# Mutating a nanobody against a cytoplasmic protein from Salmonella enterica

The site on this Salmonella enterica cytoplasmic protein posed a mixed chemical problem. Its strands presented aliphatic and aromatic side chains, while the adjoining loops offered exposed backbone and charges of both signs. A nanobody had to cover the nonpolar surface without stranding polar groups. All structures and binding effects described here were computed, not measured.

Target sequence: MRDIVTFSADNAGPEPDGIKIRPCKYAVAQTGYLVSAAEFEFVPLWRFYCLHCDRPVKLVMAQGQEPAHFMHVDNDLSDIAGTCPFVLKA

Starting nanobody: QVQLQESGGGLVQSGGSLRLSCAASRNLLILNLMGWYRQAPGNQRELVASIDILGTTLYVDSVKGRFTISRDIAENTVYLQMNSLNPEDTAVYYCKGSLLDSDRRLSYWGKGTQVTVSS

Structure prediction before any mutation:
Amino acid sequence: MRDIVTFSADNAGPEPDGIKIRPCKYAVAQTGYLVSAAEFEFVPLWRFYCLHCDRPVKLVMAQGQEPAHFMHVDNDLSDIAGTCPFVLKA
Amino acid sequence: QVQLQESGGGLVQSGGSLRLSCAASRNLLILNLMGWYRQAPGNQRELVASIDILGTTLYVDSVKGRFTISRDIAENTVYLQMNSLNPEDTAVYYCKGSLLDSDRRLSYWGKGTQVTVSS
């Protein structure tokens, strides 16, 4: 029951202090459009937000065997770790 | 400032159907992303379905083909039609609505409605 994009390498970015960030397939743009990371040919000048916690996410384009995805970008995610499915307590 | 009220939960036998409603106190063109989430005891609240400003829908894999999210903009109401229910669908179902305020998306949650599927 997951929106998480699975990669052949570690599917979580490096995060400090026991927080693990999982990539997302989908996000909402500032305009309210549901978007898939895979629909973009380039990174637009748009803002994207997490479907669960509403925090900012960035679009990361596909690279090699790793598909395009969204990732959380806030400096401090400790208040949503464990409640947002894409921000885990390690 | 925004109030969401779910209804339509209840007890149903496996294989049955329920239709959930979420009445919003604000125009759905302002609450431009609506969604249904669910939480079973001991689990995190998880996404079930979303519908955006254009009416585009997203479903998690476990409910695809069985659940349908829809809305009636004139009535400020979002629905979740749940068919072919099984005991794993037992949870409190929450409506979520969100809007853009400057650079931030703000979200509001309903109080939830219990869905119990007996075997």

Residues were numbered sequentially along each chain, without an antibody numbering scheme; those not marked as the target's belong to the nanobody. Each variant was built on and compared with the incumbent, the best design up to that point.

## 1. N32D+L54R

In CDR1, N32 grazed target T31 and G32; in CDR2, L54 packed against target Y33. Predicted binding improved, and this variant became the incumbent. D32 settled against target G32, while R54 kept the ring contact and hydrogen-bonded to the target L34 backbone. Arginine's long stem and polar tip plausibly suited an aromatic ring beside exposed backbone, although either mutation could have supplied the gain.

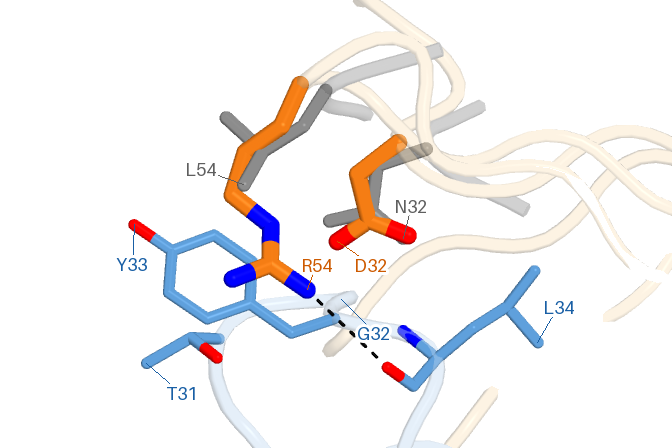
N32D and L54R beside target T31, G32, Y33 and L34, with old side chains gray, new ones orange and target residues blue. These views use one predicted model apiece and draw its polar contacts as dashes; the discussion ignores those that don't recur across predictions.

## 2. D32Y+R54K

D32 rested on target G32, and R54 spanned target Y33 and the L34 backbone. The variant ranked far lower. Both packing contacts survived, but lysine missed the hydrogen bond, and L100 left target Y49. New contacts from I53 and S98 did not compensate, and preserving the positive charge at position 54 was apparently not enough.

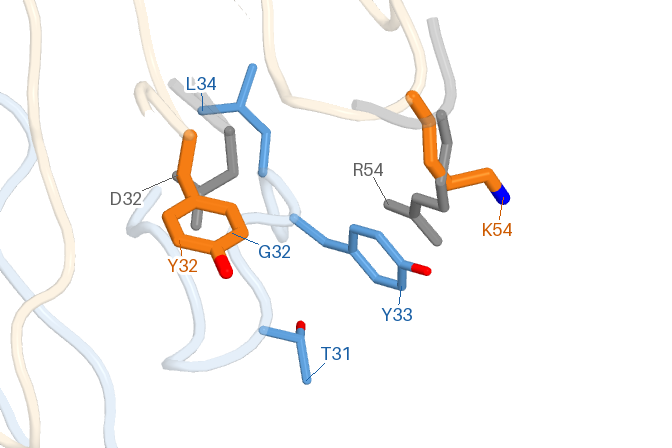
D32Y and R54K near target T31, G32, Y33 and L34.

## 3. R54L+T57V+K96R+S107R

R54 lay on target Y33, and T57 brushed target L34. In CDR3, K96 bonded to the target L51 backbone and, like S107, engaged target D54. Predicted binding was sharply reduced. R96, R107 and R105 all formed salt bridges with target D54, while L54 lacked the backbone bond. Crowding cations around one carboxylate may have offered little return.

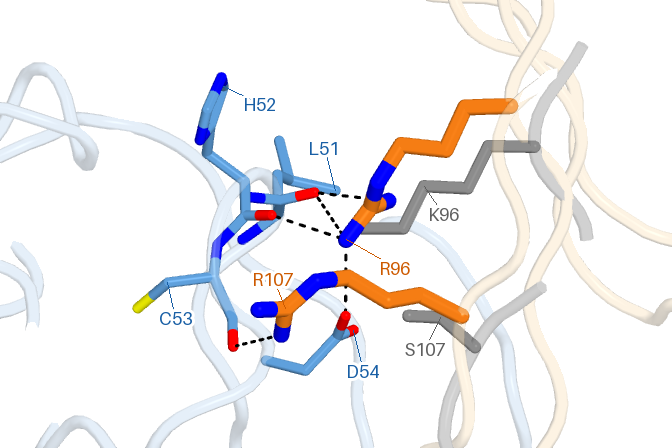
K96R and S107R with target L51, H52, C53 and D54.

## 4. D32E+R54Y+D103A+R105A

Besides the contacts of D32 and R54 with target G32 to L34, this set involved CDR3: D103 bonded through its backbone to target Y49, and R105 covered target V28, Y49 and D54. By the model, the variant was far less likely to bind. No reliable pose emerged. Alanine at 105 probably left nonpolar surface uncovered, one of several possible causes.

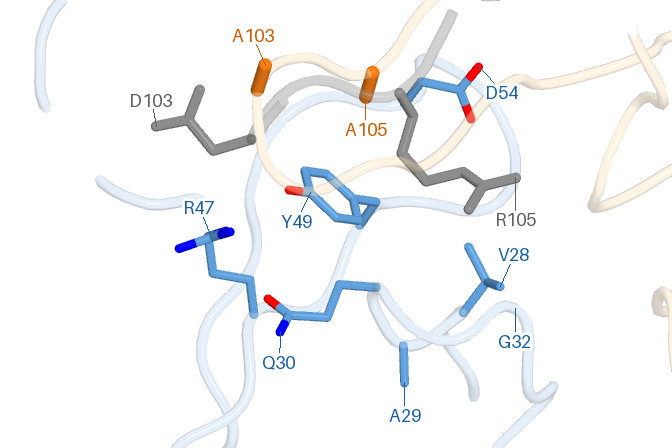
D103A and R105A near target V28, R47, Y49 and D54.

## 5. R54V+S107Y

R54 donated a hydrogen bond to the target L34 backbone, and S107 donated one to target D54. This pair ranked lower. V54 still touched target Y33 and Y107 leaned on target D54, but both bonds disappeared. Trading polar partners for packing seemed unfavorable, despite a new salt bridge between R105 and target D54.

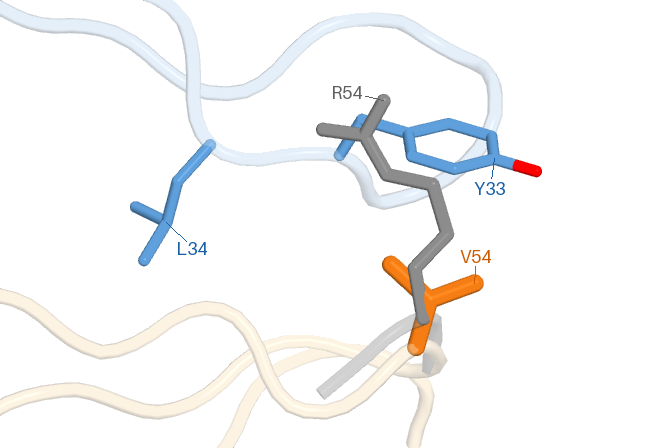
R54V beside target Y33 and L34.

## 6. L33Y+T57Y+L58F+S102Y

L33 packed against target V28 and L34, and L58 against target Y26 and L34; T57 and S102 were peripheral. Predicted binding fell steeply. The new tyrosine at 33 reached target L51 in place of L34, which S50 also left. F58 kept its partners, and the other tyrosines contributed little. Added bulk may have disturbed the fit around target L34.

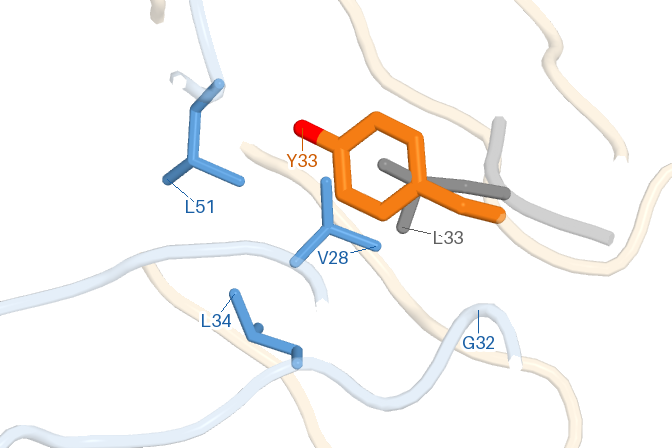
L33Y among target V28, G32, L34 and L51.

## 7. D32S+D52N+L58I+R105D

D52, in CDR2, packed against target Y33 and L34 and bonded to the L34 backbone. D32, L58 and R105 touched target G32, Y26 and Y49, respectively, among other contacts. The variant ranked far below the incumbent, and its placement was uncertain. Aspartate at 105 could have been repelled by target D54, though this was not isolated.

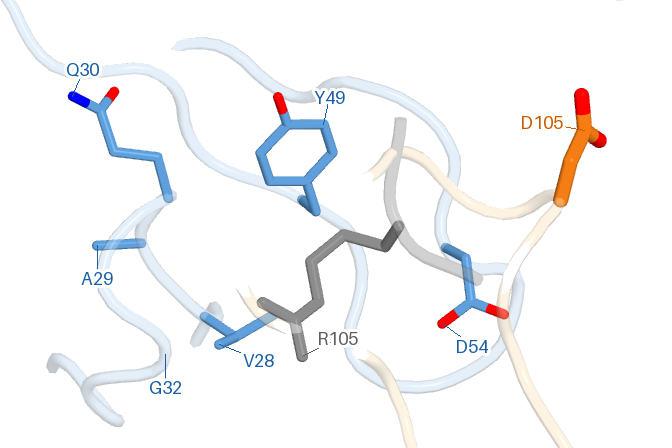
R105D, overlaid on the incumbent's pose, near target V28, Y49 and D54.

## 8. D52V+K96I

D52 bonded to the target L34 backbone; K96 bonded to the target L51 backbone and paired with target D54. The model judged binding much less likely and found no dependable pose. Neither aliphatic side chain could form hydrogen bonds, so polar anchors in both halves of the site were presumably lost together.

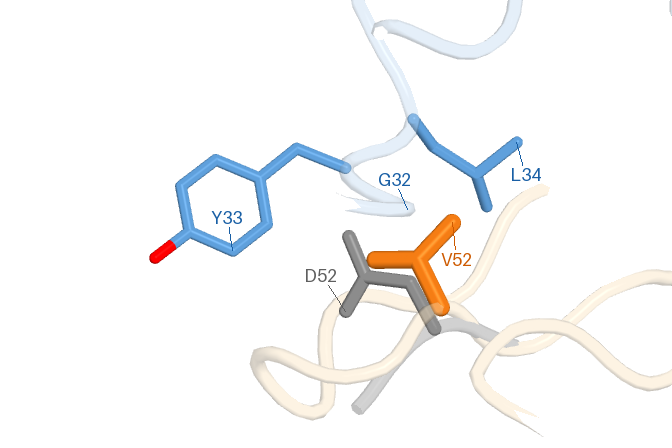
D52V, overlaid on the incumbent's pose, beside target G32, Y33 and L34.

## 9. S50R+D52E+L58I+R104N

S50, D52 and L58 all contacted target L34, whereas R104 only skimmed target Y49. Predicted binding was reduced. R50 reached the target L51 backbone and D54, E52 retained the backbone bond, and I58 additionally touched target I4 and L51. These richer contacts did not explain the decline.

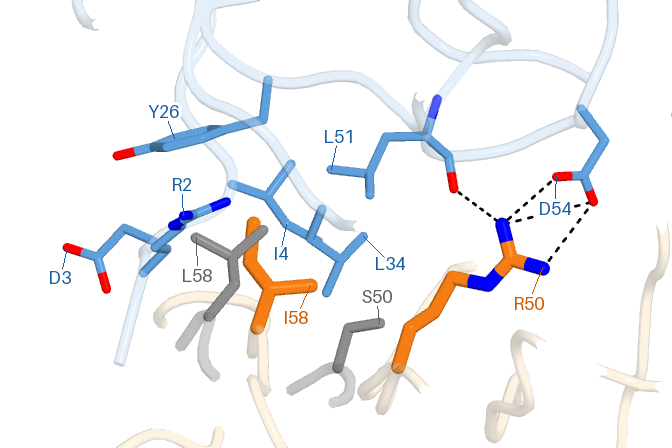
S50R and L58I with target I4, Y26, L34, L51 and D54.

## 10. D52E+R105I

D52 held target Y33 and L34, and R105 lay across target V28, Y49 and D54. The pair ranked much lower. E52 lost the backbone bond this time, I105 missed target V28, and D32 left target G32, which L100 now touched. Glutamate may have been awkwardly long, or isoleucine poorly shaped to reach the valine.

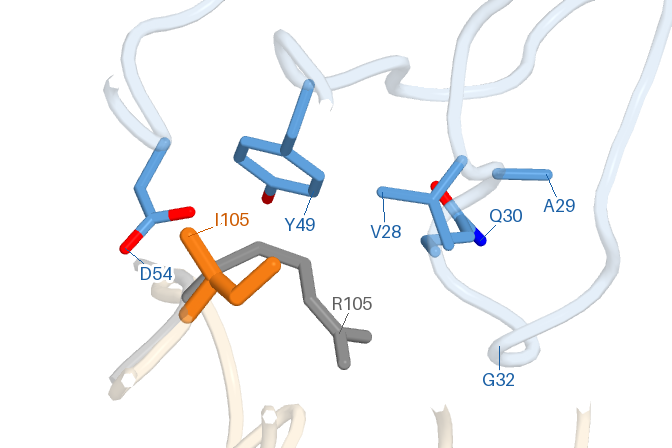
R105I near target V28, Y49 and D54.

## 11. D32R+R54L

D32 sat against target G32, and R54 engaged target Y33 and L34. Binding became far less likely, by the model, with no well-defined pose. The sequence differed from the starting design only at position 32, which suggested that a long cation fitted there less well than a short polar residue.

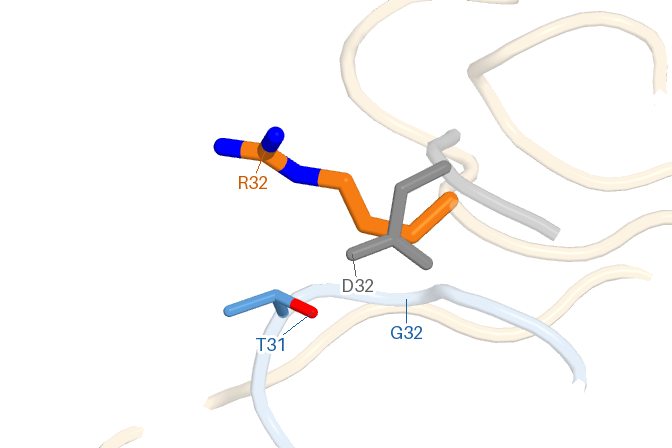
D32R beside target T31 and G32.

## 12. D32F+D52Y

These aspartates contacted adjacent parts of one target strand, D32 at G32 and D52 at Y33 and L34. Predicted binding dropped heavily. The variant could not be placed reliably, perhaps because aromatic rings overfilled spaces close to the target backbone.

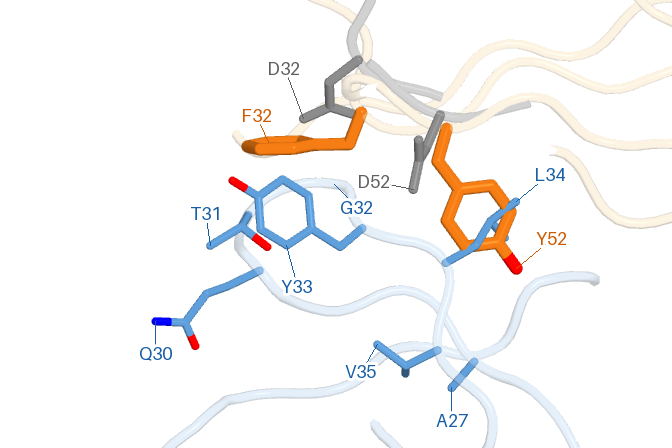
D32F and D52Y, overlaid on the incumbent's pose, near target G32, Y33 and L34.

## 13. I53S+L100I+R105L+L106V

I53 lightly touched target G32 and Y33, L100 packed against target Q30 and Y49, R105 covered target V28, Y49 and D54, and L106 had no persistent partner. The variant ranked higher and became the incumbent. I100 and L105 kept their predecessors' partners, while S53 and V106 were marginal. Leucine may have covered the valine and tyrosine without the cost of burying a charge, but the nearly unchanged contacts singled out no mutation.

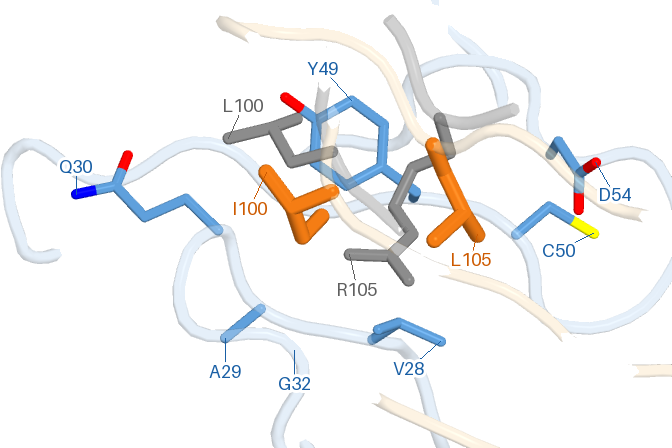
L100I and R105L with target V28, Q30, Y49 and D54.

## 14. D32G+S53G+R54G+L105G

D32, S53 and R54 lined target G32 to L34, and L105 lay over target V28, Y49 and D54. By the model, this variant was much less likely to bind. No credible pose was obtained. Glycine removed side-chain contacts and probably loosened the loops as well.

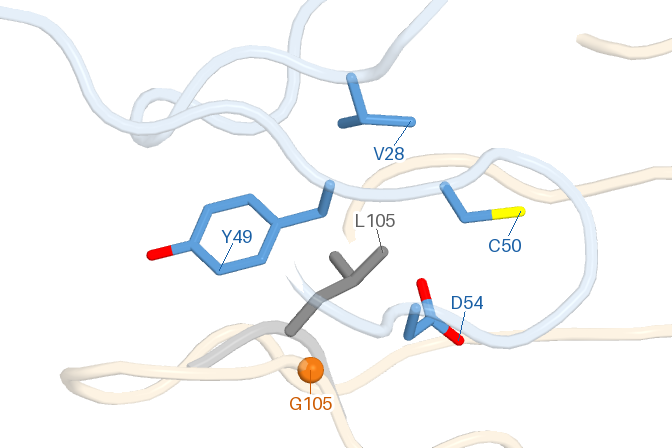
L105G near target V28, Y49 and D54.

## 15. L33I+D103R

L33 touched target V28 and L34; D103 packed against target R47 and bonded through its backbone to target Y49. Predicted binding was essentially unchanged, and the incumbent stayed. I33 added target Y33, and R103 kept the backbone bond despite facing a like charge on target R47. R54 lost its hydrogen bond. Neither that bond nor the acid at 103 therefore appeared indispensable, although opposing effects could have cancelled.

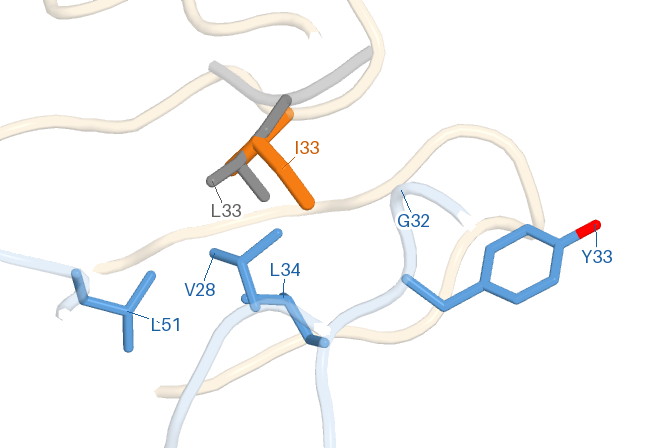
L33I among target V28, Y33, L34 and L51.

## 16. D103N+S107N

D103 contacted target R47 and Y49, and S107 hydrogen-bonded to target D54. The variant ranked far lower. Both asparagines preserved these interactions and I100 gained target G32, but K96 lost its bond to the target H52 backbone. Since position 103 had tolerated arginine, the larger residue at 107 was the likelier cause, though the contacts hardly explained so large a loss.

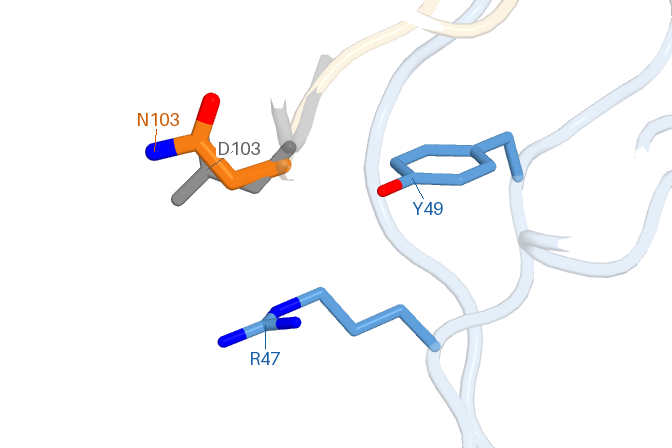
D103N beside target R47 and Y49.

## 17. D32R+R54L+D103G+L105Y

D32 and R54 engaged target G32 to L34, while D103 and L105 shared target Y49. Predicted binding was greatly reduced. R32 bonded to the target T31 backbone, Y105 kept leucine's partners, and R45 gained a bond to target H52. However, L54 and G103 lacked their predecessors' hydrogen bonds, D52 stopped packing against target L34, and I100 left target Y49. These scattered losses may have outweighed the gains.

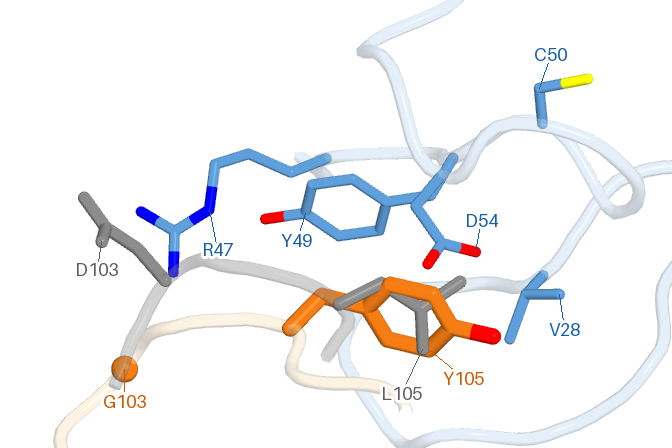
D103G and L105Y near target V28, R47, Y49 and D54.

## 18. L33S+L105P

Both leucines packed against target V28, with L33 also covering target L34. The model made this variant far less likely to bind. Neither replacement packed against the valine, S33 only grazed the strand, and K96 lost its bond to target H52. Uncovering the nonpolar patch was a likely cause, and proline may also have distorted CDR3.

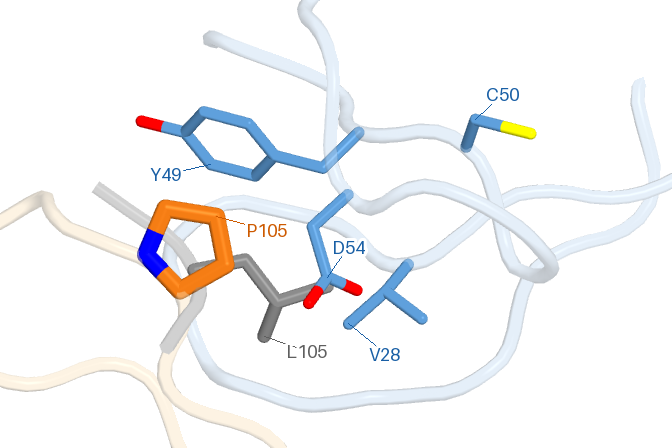
L105P near target V28, Y49 and D54.

## 19. L33A+D52A+L58F+V106I

L33, D52 and L58 converged on target L34, while V106 brushed target D54. The variant ranked much lower and yielded no trustworthy pose. The alanines presumably removed both packing and a backbone bond around target L34, leaving the other mutations impossible to judge.

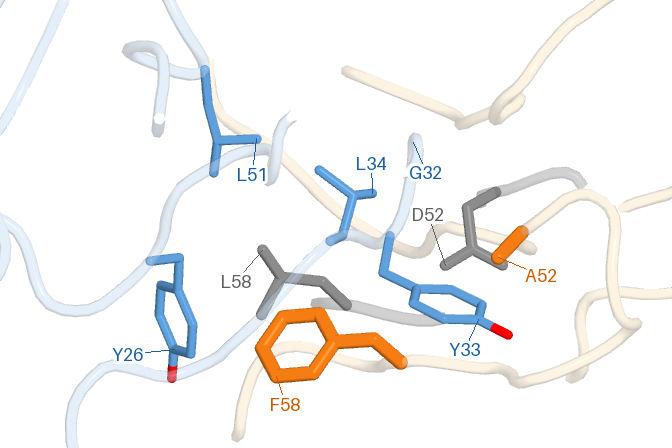
D52A and L58F, overlaid on the incumbent's pose, near target Y26, Y33 and L34.

## What the predictions favored

The best design was variant 13, carrying N32D+I53S+L54R+L100I+R105L+L106V. It ranked far above the start, although its predicted interface was only moderately confident.

Final nanobody: QVQLQESGGGLVQSGGSLRLSCAASRNLLILDLMGWYRQAPGNQRELVASIDSRGTTLYVDSVKGRFTISRDIAENTVYLQMNSLNPEDTAVYYCKGSLIDSDRLVSYWGKGTQVTVSS

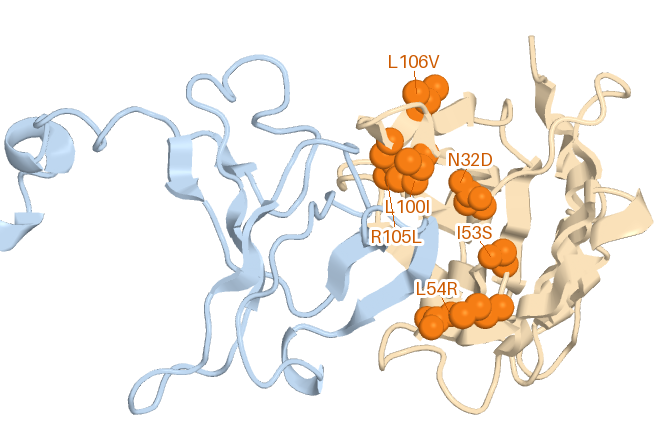
The final complex, with the target pale blue, the nanobody pale orange and side chains differing from the start as orange spheres.

Because mutations always came in groups, each positional preference remained an inference. On the nonpolar surface, the predictions favored medium-sized aliphatic side chains: leucine or isoleucine at 33 over target V28 and L34, L58 against target Y26 and L34, and I100 and L105 around target Y49. Along target G32 to L34, they favored compact aspartates at 32 and 52, with arginine at 54.

At the target loops, the preferred arrangement had K96 bonding to the L51 and H52 backbone and pairing with target D54, supported by a small S107. Framework residues Y37, Q44 and L47 added hydrogen bonds but were never varied. Position 103 bonded through its backbone and seemed tolerant of either charge.

The predictions disfavored variants that introduced aromatic bulk along the strand, stripped the cover from target V28 and L34, replaced polar anchors with hydrocarbon, or crowded cations around target D54. Additional contacts alone were a poor guide to predicted binding.